# Designing an antibody against the DRBM domain of spermatid perinuclear RNA-binding protein

The target is a double-stranded RNA-binding motif (DRBM) domain of human spermatid perinuclear RNA-binding protein.

Target sequence: DLMNALMRLNQIRPGLQYKLLSQSGPVHAPVFTMSVDVDGTTYEASGPSKKTAKLHVAVKVLQAMGY

Starting antibody Fv: VH: EVQLVESGGGLVQPGGSLRLSCAASGFTFSQYRMNWVRQAPGKGLEWVGEIGDKKKGGTTHYAESVKGRFTISRDDSKNSLYLQMNSLKTEDTAVYYCARDLNADADTDDDDDDDSPWGQGTTVTVSS VL: DIVMTQTPLSLSVTPGQPASISCKSSQSLTNPYGFAYLNWVLQKPGQSPQRLIYEVEFRDSGVPDRFSGSGSGTDFTLKISRVEAEDVGVYYCMQLGYFPTFGQGTKLEIK

Modelled complex:
Amino acid sequence: DLMNALMRLNQIRPGLQYKLLSQSGPVHAPVFTMSVDVDGTTYEASGPSKKTAKLHVAVKVLQAMGY
Amino acid sequence: EVQLVESGGGLVQPGGSLRLSCAASGFTFSQYRMNWVRQAPGKGLEWVGEIGDKKKGGTTHYAESVKGRFTISRDDSKNSLYLQMNSLKTEDTAVYYCARDLNADADTDDDDDDDSPWGQGTTVTVSS
Amino acid sequence: DIVMTQTPLSLSVTPGQPASISCKSSQSLTNPYGFAYLNWVLQKPGQSPQRLIYEVEFRDSGVPDRFSGSGSGTDFTLKISRVEAEDVGVYYCMQLGYFPTFGQGTKLEIK
């Protein structure tokens, strides 16, 4: 579940620092790209808001961990 | 608490002009795109236009139905949004709402649930 | 302009029963990243409009979990799993991927 991914990842790896890599797209429909480093690997993803981009990053991390 | 309060509505003849205001409070006004949305009596919602935040240079965009006749402006020092309506037509009769950025969390640092407040509206009647 | 078409335009629902509102856009709202900028707005009788759902599926604060949104491309749906008396009003979909446009509205009434 996308809504729960940030919570789940924080339970597994507290204190992760998400970074804004870029903001692109038209003013009324921006695309945010966020990243996080976990165990030496950088994961990134995009979303229509910073929050949603972070959720997508967390999903990628959880998938890589086998969740 | 976030509040948006519209004012300036009234009765005006076709071809006339009217200026609406929207007073904002409870948030950093300069950081948000603002919108005007209207609703004709017994009809649905219609977007009128937008004005970008300070970072976006205050760029304006308008619905085709009002382009060239309406002008949106803002004064960040007064936390105020304006709609100058010229060459008014009977079709412009509506309740006019101001609304903060229609996209949730798009360009803010706030990770909490976004609130997308609309004002209470101000009524413009264009009739001869 | 992107035309948003809602069906049905009117619903009459027995309390406790589900309701479903369809919203179709004249062109795809899904961008190359797989996102769509589509919101649902409710206007209760005598009130200003208020957002219910943003980014297709995310509920605003205070919106009960009986409301859910879904869809992609040109087809989007708002579902209410169990309609309550407080849900009466007019529901609008709106797109924000281009200059904003609204559907015609769907009036929900209690039967």
């Amino acid at each position: 579940d996308l809504m729960n991914a940030l919570m789940r990842l924080n339970q597994i790896r507290p204190g992760l620092q998400y970074k804004l890599l870029s903001q692109s797209g038209p003013v009324h429909a921006p695309v945010f790209t966020m990243s996080v480093d976990v165990d030496g690997t950088t994961y990134e993803a995009s979303g229509p808001s910073k929050k949603t981009a972070k959720l997508h990053v967390a999903v990628k991390v959880l998938q890589a961990m086998g969740y | 608490e976030v509040q948006l309060v519209e004012s300036g509505g009234g009765l005006v003849q076709p071809g006339g002009s009217l200026r609406l205001s929207c007073a904002a409070s409870g948030f950093t006004f300069s950081q948000y795109r603002m919108n005007w949305v209207r609703q004709a009596p017994g009809k649905g919602l219609e977007w009128v236009g937008e004005i970008g935040d300070k970072k976006k240079g205050g760029t304006t965009h308008y619905a085709e139905s009002v382009k060239g006749r309406f002008t949106i402006s803002r004064d960040d020092s007064k936390n105020s949004l304006y709609l100058q309506m010229n060459s008014l037509k009977t079709e412009d009769t509506a309740v006019y709402y101001c609304a903060r950025d229609l996209n949730a969390d798009a360009d803010t640092d706030d990770d909490d649930d976004d609130d997308s407040p609309w004002g209470q509206g101000t009524t413009v009647t264009v009739s001869s | 302009d992107i035309v948003m078409t809602q069906t049905p335009l009117s619903l009459s629902v027995t309390p406790g029963q589900p309701a479903s509102i369809s919203c179709k856009s004249s062109q795809s709202l899904t961008n190359p990243y797989g996102f769509a900028y589509l919101n649902w707005v409710l206007q209760k009788p005598g009130q200003s409009p208020q957002r219910l759902i943003y980014e297709v599926e995310f509920r605003d604060s205070g919106v009960p979990d009986r409301f859910s949104g879904s869809g992609s491309g040109t087809d989007f749906t708002l579902k209410i799993s169990r309609v309550e008396a407080e849900d009466v009003g007019v529901y609008y979909c709106m797109q924000l991927g281009y200059f904003p446009t609204f559907g015609q509205g769907t009036k929900l009434e209690i039967k």

The site spans the target's G25–P30 loop, strand residues including V31 and F32, and the stretch from S46 to T52, which runs into a helix. Target L2 and M3 add nonpolar surface.

All structures and binding outcomes here are computed, not measured. Numbering is sequential along each chain rather than by an antibody scheme, and in a string of mutations a chain label holds until the next one. Each round modifies the current lead, initially the starting design.

## Round 1

Should I prioritize heavy-chain N103→W / light-chain E55→Q / Y98→L when choosing which binders to make?

Result: No; predicted binding falls. In the current lead, heavy-chain N103 hydrogen-bonds to the backbone of target H28, light-chain E55 bonds to target S49 and T52, and light-chain Y98 grazes H28. The variant cannot be placed reliably, so disruption of those bonds is only a possible cause.

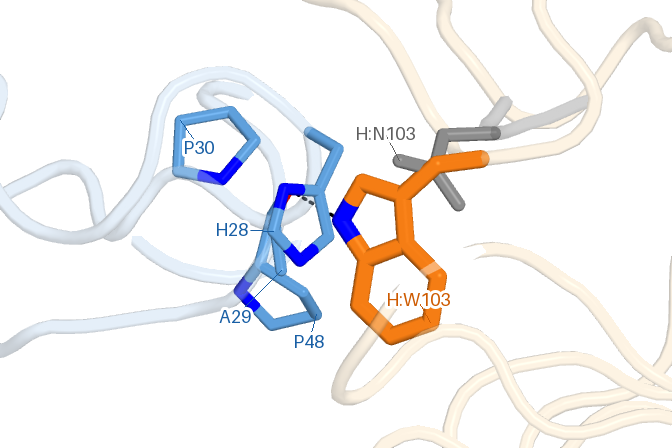
Heavy-chain N103→W near target H28, A29 and P30, with the old side chain gray, the new one orange and target residues blue. The close-ups each come from a single predicted structure, whose polar contacts are dashed; the description keeps to bonds found in a majority of the models.

## Round 2

Compare heavy-chain T108→W / light-chain F58→I with the current lead: which binds more tightly?

Result: Neither; their predictions look equivalent. The tryptophan rests against target L20 and K50, where threonine only brushes K50. The smaller isoleucine keeps target M3 but loses L2. The binder also shifts, and gains and losses may cancel.

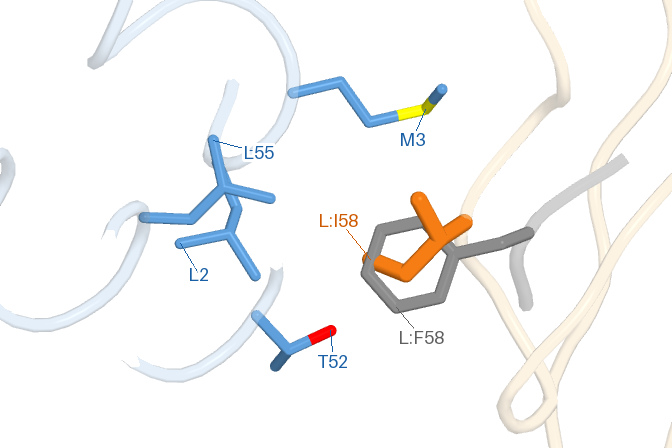
Light-chain F58→I near target L2, M3 and T52.

## Round 3

Which direction does binding move with heavy-chain R33→Y / light-chain Y33→M / Y37→F / E55→H?

Result: Downward, in the prediction. No dependable complex emerges. Phenylalanine lacks the hydroxyl with which light-chain Y37 can bond to the backbone of target A29 and P30, and histidine may not reproduce glutamate's bonds to target S49 and T52. No mutation can be singled out.

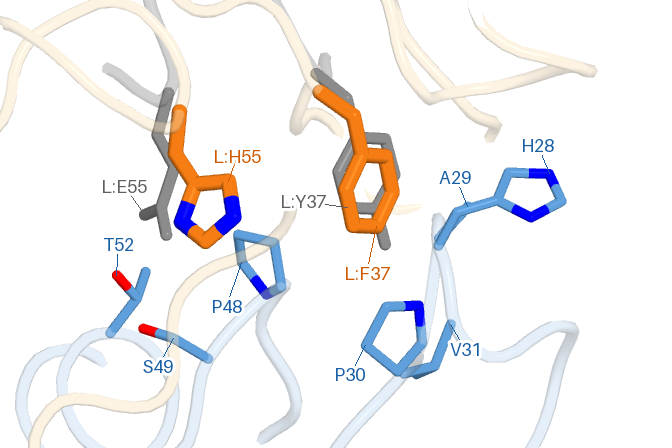
Light-chain Y37→F / E55→H near target A29, P30, P48, S49 and T52.

## Round 4

Does heavy-chain R33→N / light-chain G97→L / Y98→R deserve priority?

Result: Yes; predicted binding rises slightly, and this becomes the current lead. Heavy-chain position 33 trades packing against target H28 for contact with V27 and a hydrogen bond to its backbone, which suits a short amide. The light-chain backbone bond to H28 moves from position 97 to 98.

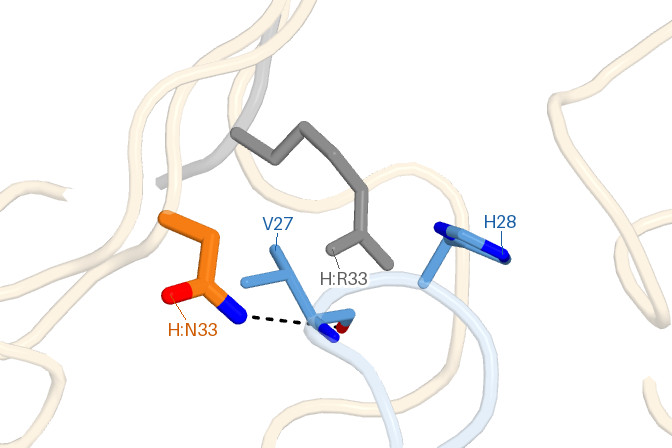
Heavy-chain R33→N near target V27 and H28.

## Round 5

Which binds more tightly, the current lead or heavy-chain N33→Y / T108→W / light-chain Y37→M?

Result: The current lead, by a wide predicted margin. The variant replaces heavy-chain N33 and light-chain Y37, which bond to the target backbone at V27 and P30 respectively, and finds no convincing placement. Tyrosine at heavy-chain 33 also appears in round 3, suggesting a poor fit there.

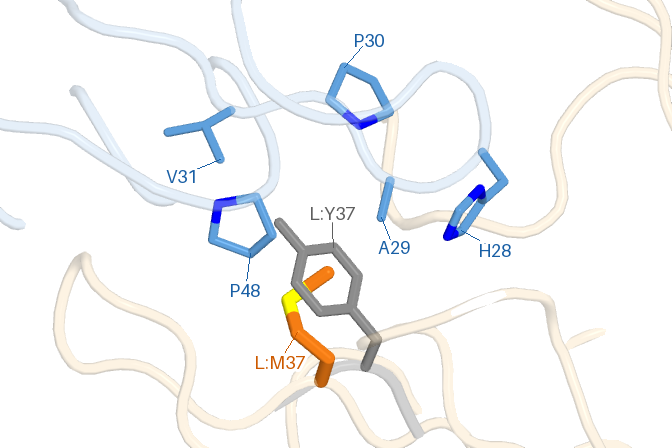
Light-chain Y37→M near target A29, P30 and P48.

## Round 6

Which way does binding move with heavy-chain D105→Q / light-chain Y37→M?

Result: Nowhere; the prediction stays flat. Methionine keeps target A29 but loses P48 and the P30 backbone bond, while glutamine only skims the target. New contacts, including heavy-chain A104 against target P30 and F32, may compensate. This methionine alone is therefore unlikely to explain round 5.

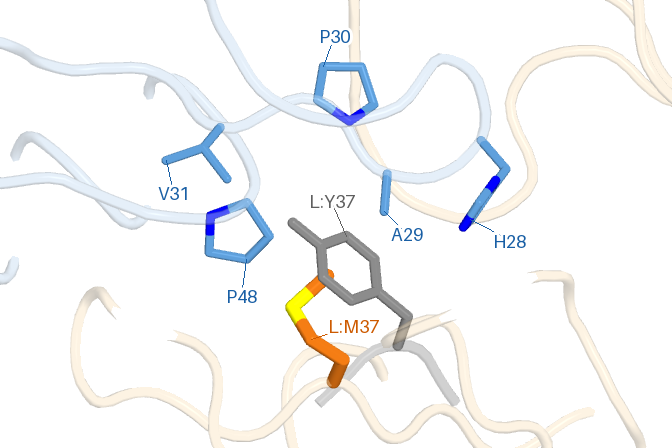
Light-chain Y37→M beside target H28–V31 and P48.

## Round 7

Should I prioritize heavy-chain A106→Q / light-chain E55→Y?

Result: No; predicted binding falls sharply. The variant has no trustworthy bound structure. Glutamine may crowd target F32, where alanine fits, or tyrosine may fail to replace a carboxylate well suited to accepting hydrogen bonds from target S49 and T52.

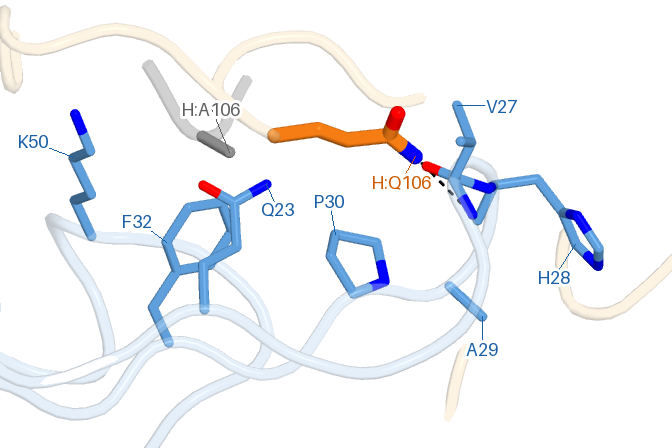
Heavy-chain A106→Q near target P30, F32 and K50.

## Round 8

Compare heavy-chain K56→R / A104→G with the current lead: which binds more tightly?

Result: The variant, by a slight computed margin, so it becomes the current lead. Arginine preserves lysine's charge and contact with target V27, while glycine gives up most contact with target S49. The benefit may be indirect: heavy-chain K55 gains a hydrogen bond to target Q23, and heavy-chain N103 meets target P30.

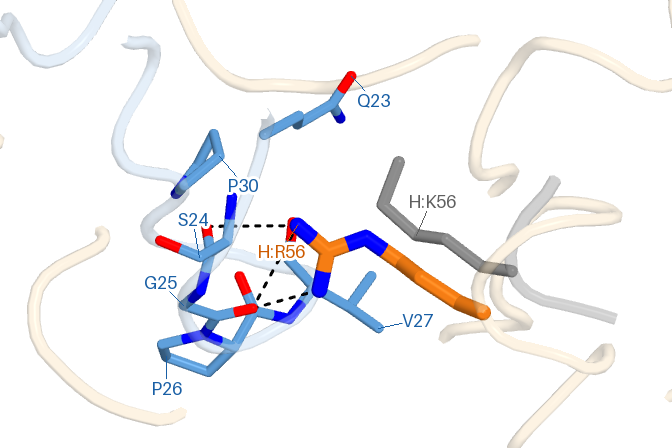
Heavy-chain K56→R near target Q23, G25 and V27.

## Round 9

Which direction does binding move with heavy-chain N33→H / light-chain Y33→L / L96→T / R98→E?

Result: Steeply upward in the prediction, making this the current lead. Histidine retains the backbone bond to target V27, and light-chain L33 still covers target V31. Light-chain T96 packs against target H28 and bonds to its backbone, which leucine's side chain cannot do, while light-chain 98 loses its H28 bond. Threonine plausibly contributes, but its effect is not isolated.

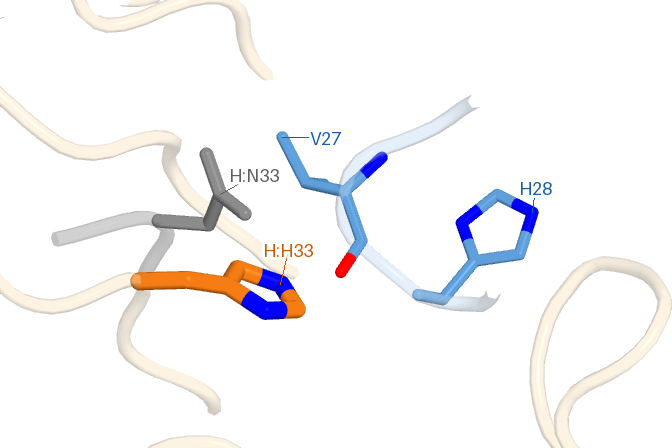
Heavy-chain N33→H near target V27 and H28.

## Round 10

Is heavy-chain G52→A / D105→S / light-chain T96→R / F99→A worth prioritizing?

Result: Not particularly; predicted binding is about unchanged. Serine gives up aspartate's salt bridge to target K50 but still hydrogen-bonds to it. Arginine maintains the backbone bond to target H28, and both alanines make only glancing contact. The retained bonds may explain the tolerance.

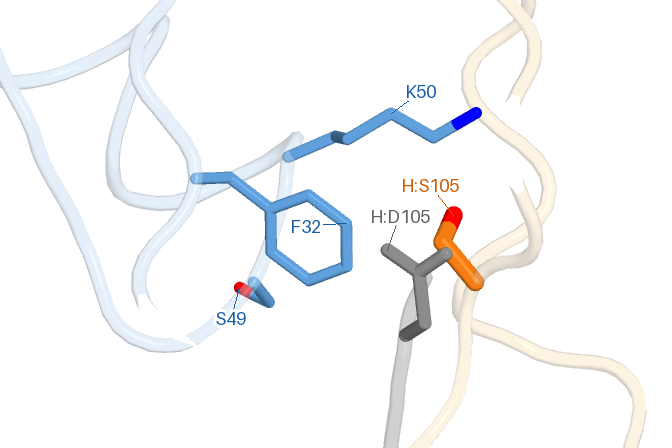
Heavy-chain D105→S near target F32, S49 and K50.

## Round 11

Which binds more tightly, light-chain L33→W or the current lead?

Result: Neither; they are modelled as equivalent. Tryptophan lies against target V31, as leucine and tyrosine do. This small nonpolar contact seems to gain nothing from extra bulk.

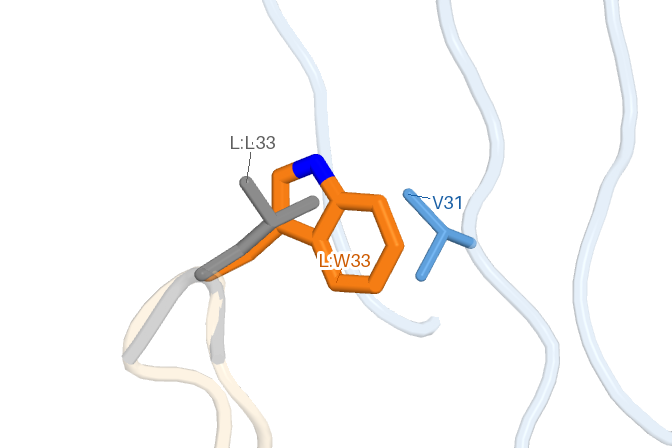
Light-chain L33→W near target V31.

## Round 12

Where does binding go with heavy-chain N103→D / T108→K?

Result: Nowhere; it is predicted to hold level. Aspartate, lacking asparagine's amide donor, loses the backbone bond to target H28 and rests on P30. Position 108 exchanges a bond to target K54 for F32 packing and a backbone bond to K50. A new salt bridge from heavy-chain D109 to target K50 may help offset the losses.

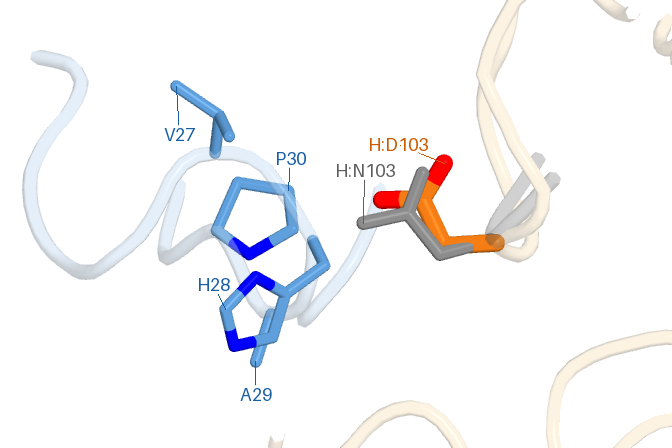
Heavy-chain N103→D near target H28, A29 and P30.

## Round 13

Should I prioritize light-chain E55→Y / F58→V / P100→R?

Result: No; expected binding drops steeply. Tyrosine bonds to the backbone of target P48, but glutamate's bonds to S49 and T52 vanish. Valine trades target L2 for T52, arginine loses most of proline's contact with target H28, and the binder shifts. Together with round 7, this casts suspicion on the tyrosine.

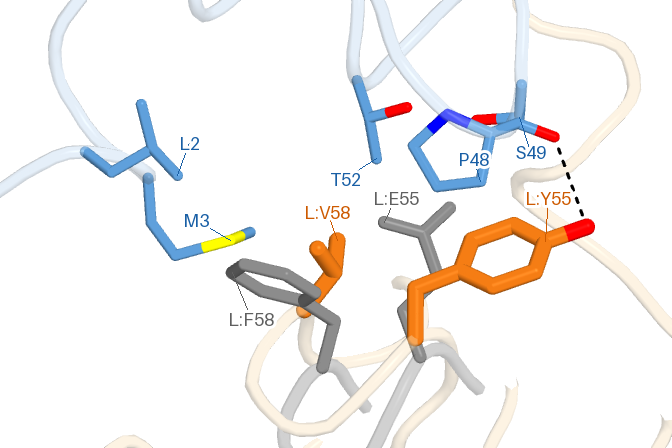
Light-chain E55→Y / F58→V near target L2, M3, P48, S49 and T52.

## Round 14

Compare heavy-chain A106→E / light-chain Y37→V with the current lead: which binds more tightly?

Result: The current lead is predicted to bind far more tightly. Glutamate gains a salt bridge to target K51, but valine loses the backbone bonds to target A29 and P30 and scarcely reaches P48. Light-chain E55 and T96 each lose a bond too. Valine may be too short, since the tolerated methionine of round 6 still reaches A29, though the glutamate could share the blame.

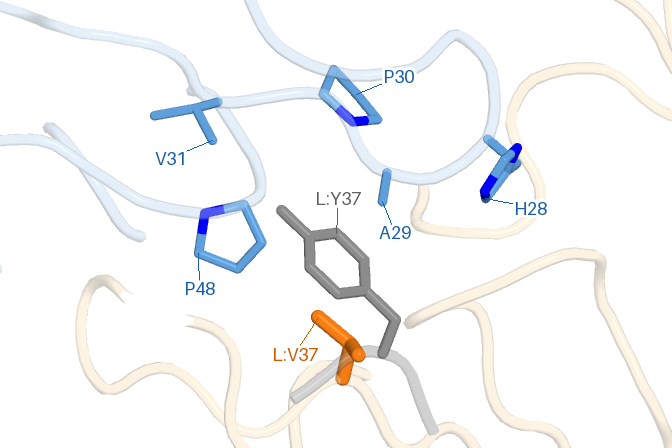
Light-chain Y37→V near target A29, P30 and P48.

## Round 15

Which direction does binding move with light-chain F99→L?

Result: Slightly upward in the prediction, and the variant becomes the current lead. Leucine makes less contact with target H28 than phenylalanine does, while heavy-chain E50 gains packing against that histidine. The contacts do not clearly explain the improvement.

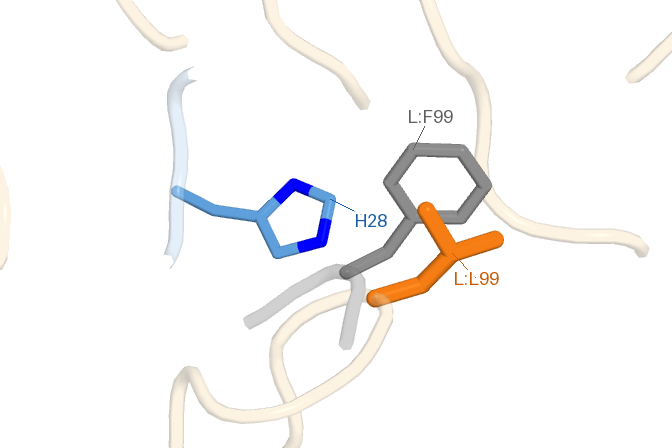
Light-chain F99→L near target H28.

## Round 16

Does heavy-chain R56→N / light-chain L33→Y / T96→R merit priority?

Result: Not especially; computed binding stays about the same. Asparagine largely gives up arginine's packing against target Q23 and V27, while tyrosine keeps target V31. Light-chain R96 again bonds to the backbone of target H28, suggesting that this bond matters more than side-chain size.

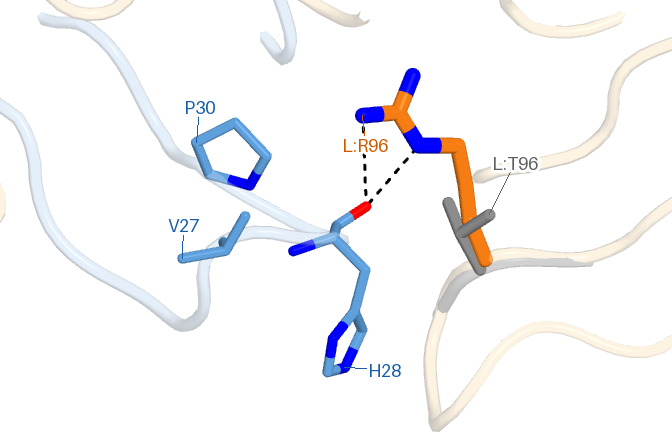
Light-chain T96→R near target V27, H28 and P30.

## Round 17

Which binds more tightly, the current lead or heavy-chain H33→W / light-chain L33→I / E55→Y / P100→S?

Result: The current lead, by a large predicted margin. The variant's position is too uncertain to assign contacts. Tryptophan may be too bulky beside target V27, tyrosine again replaces the partner of target S49 and T52, and serine removes a ring that lies against target H28.

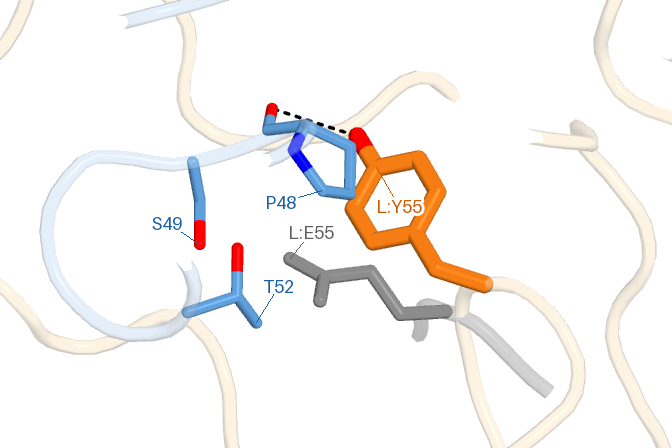
Light-chain E55→Y near target P48, S49 and T52.

## What this target wants

The best design comes from round 15 and accumulates heavy-chain R33→H / K56→R / A104→G / light-chain Y33→L / L96→T / G97→L / Y98→E / F99→L. It is predicted to bind far better than the start, with moderate confidence in its interface.

Final sequence: VH: EVQLVESGGGLVQPGGSLRLSCAASGFTFSQYHMNWVRQAPGKGLEWVGEIGDKKRGGTTHYAESVKGRFTISRDDSKNSLYLQMNSLKTEDTAVYYCARDLNGDADTDDDDDDDSPWGQGTTVTVSS VL: DIVMTQTPLSLSVTPGQPASISCKSSQSLTNPLGFAYLNWVLQKPGQSPQRLIYEVEFRDSGVPDRFSGSGSGTDFTLKISRVEAEDVGVYYCMQTLELPTFGQGTKLEIK

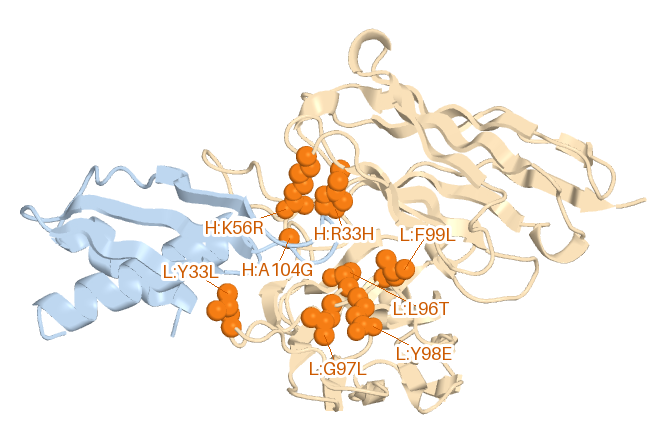
The final complex, with the target pale blue, the binder pale orange and side chains that differ from the start as orange spheres.

The predictions favor hydrogen bonds to the target's loop backbone: histidine or asparagine at heavy-chain 33 for target V27, a donor such as threonine or arginine at light-chain 96 for target H28, and tyrosine at light-chain 37 for target P30. Heavy-chain E50 and N103 and light-chain P100 also surround H28, although the N103 bond appears replaceable.

They also favor keeping light-chain E55 opposite target S49 and T52, with nonpolar packing from light-chain L33 on target V31, light-chain F35 on target S46–P48 and light-chain F58 on target M3.

They disfavor replacing light-chain E55, shortening light-chain 37 to valine, enlarging heavy-chain A106, and placing tyrosine or tryptophan at heavy-chain 33. These cautions are inferences, because each such mutation appears only alongside others.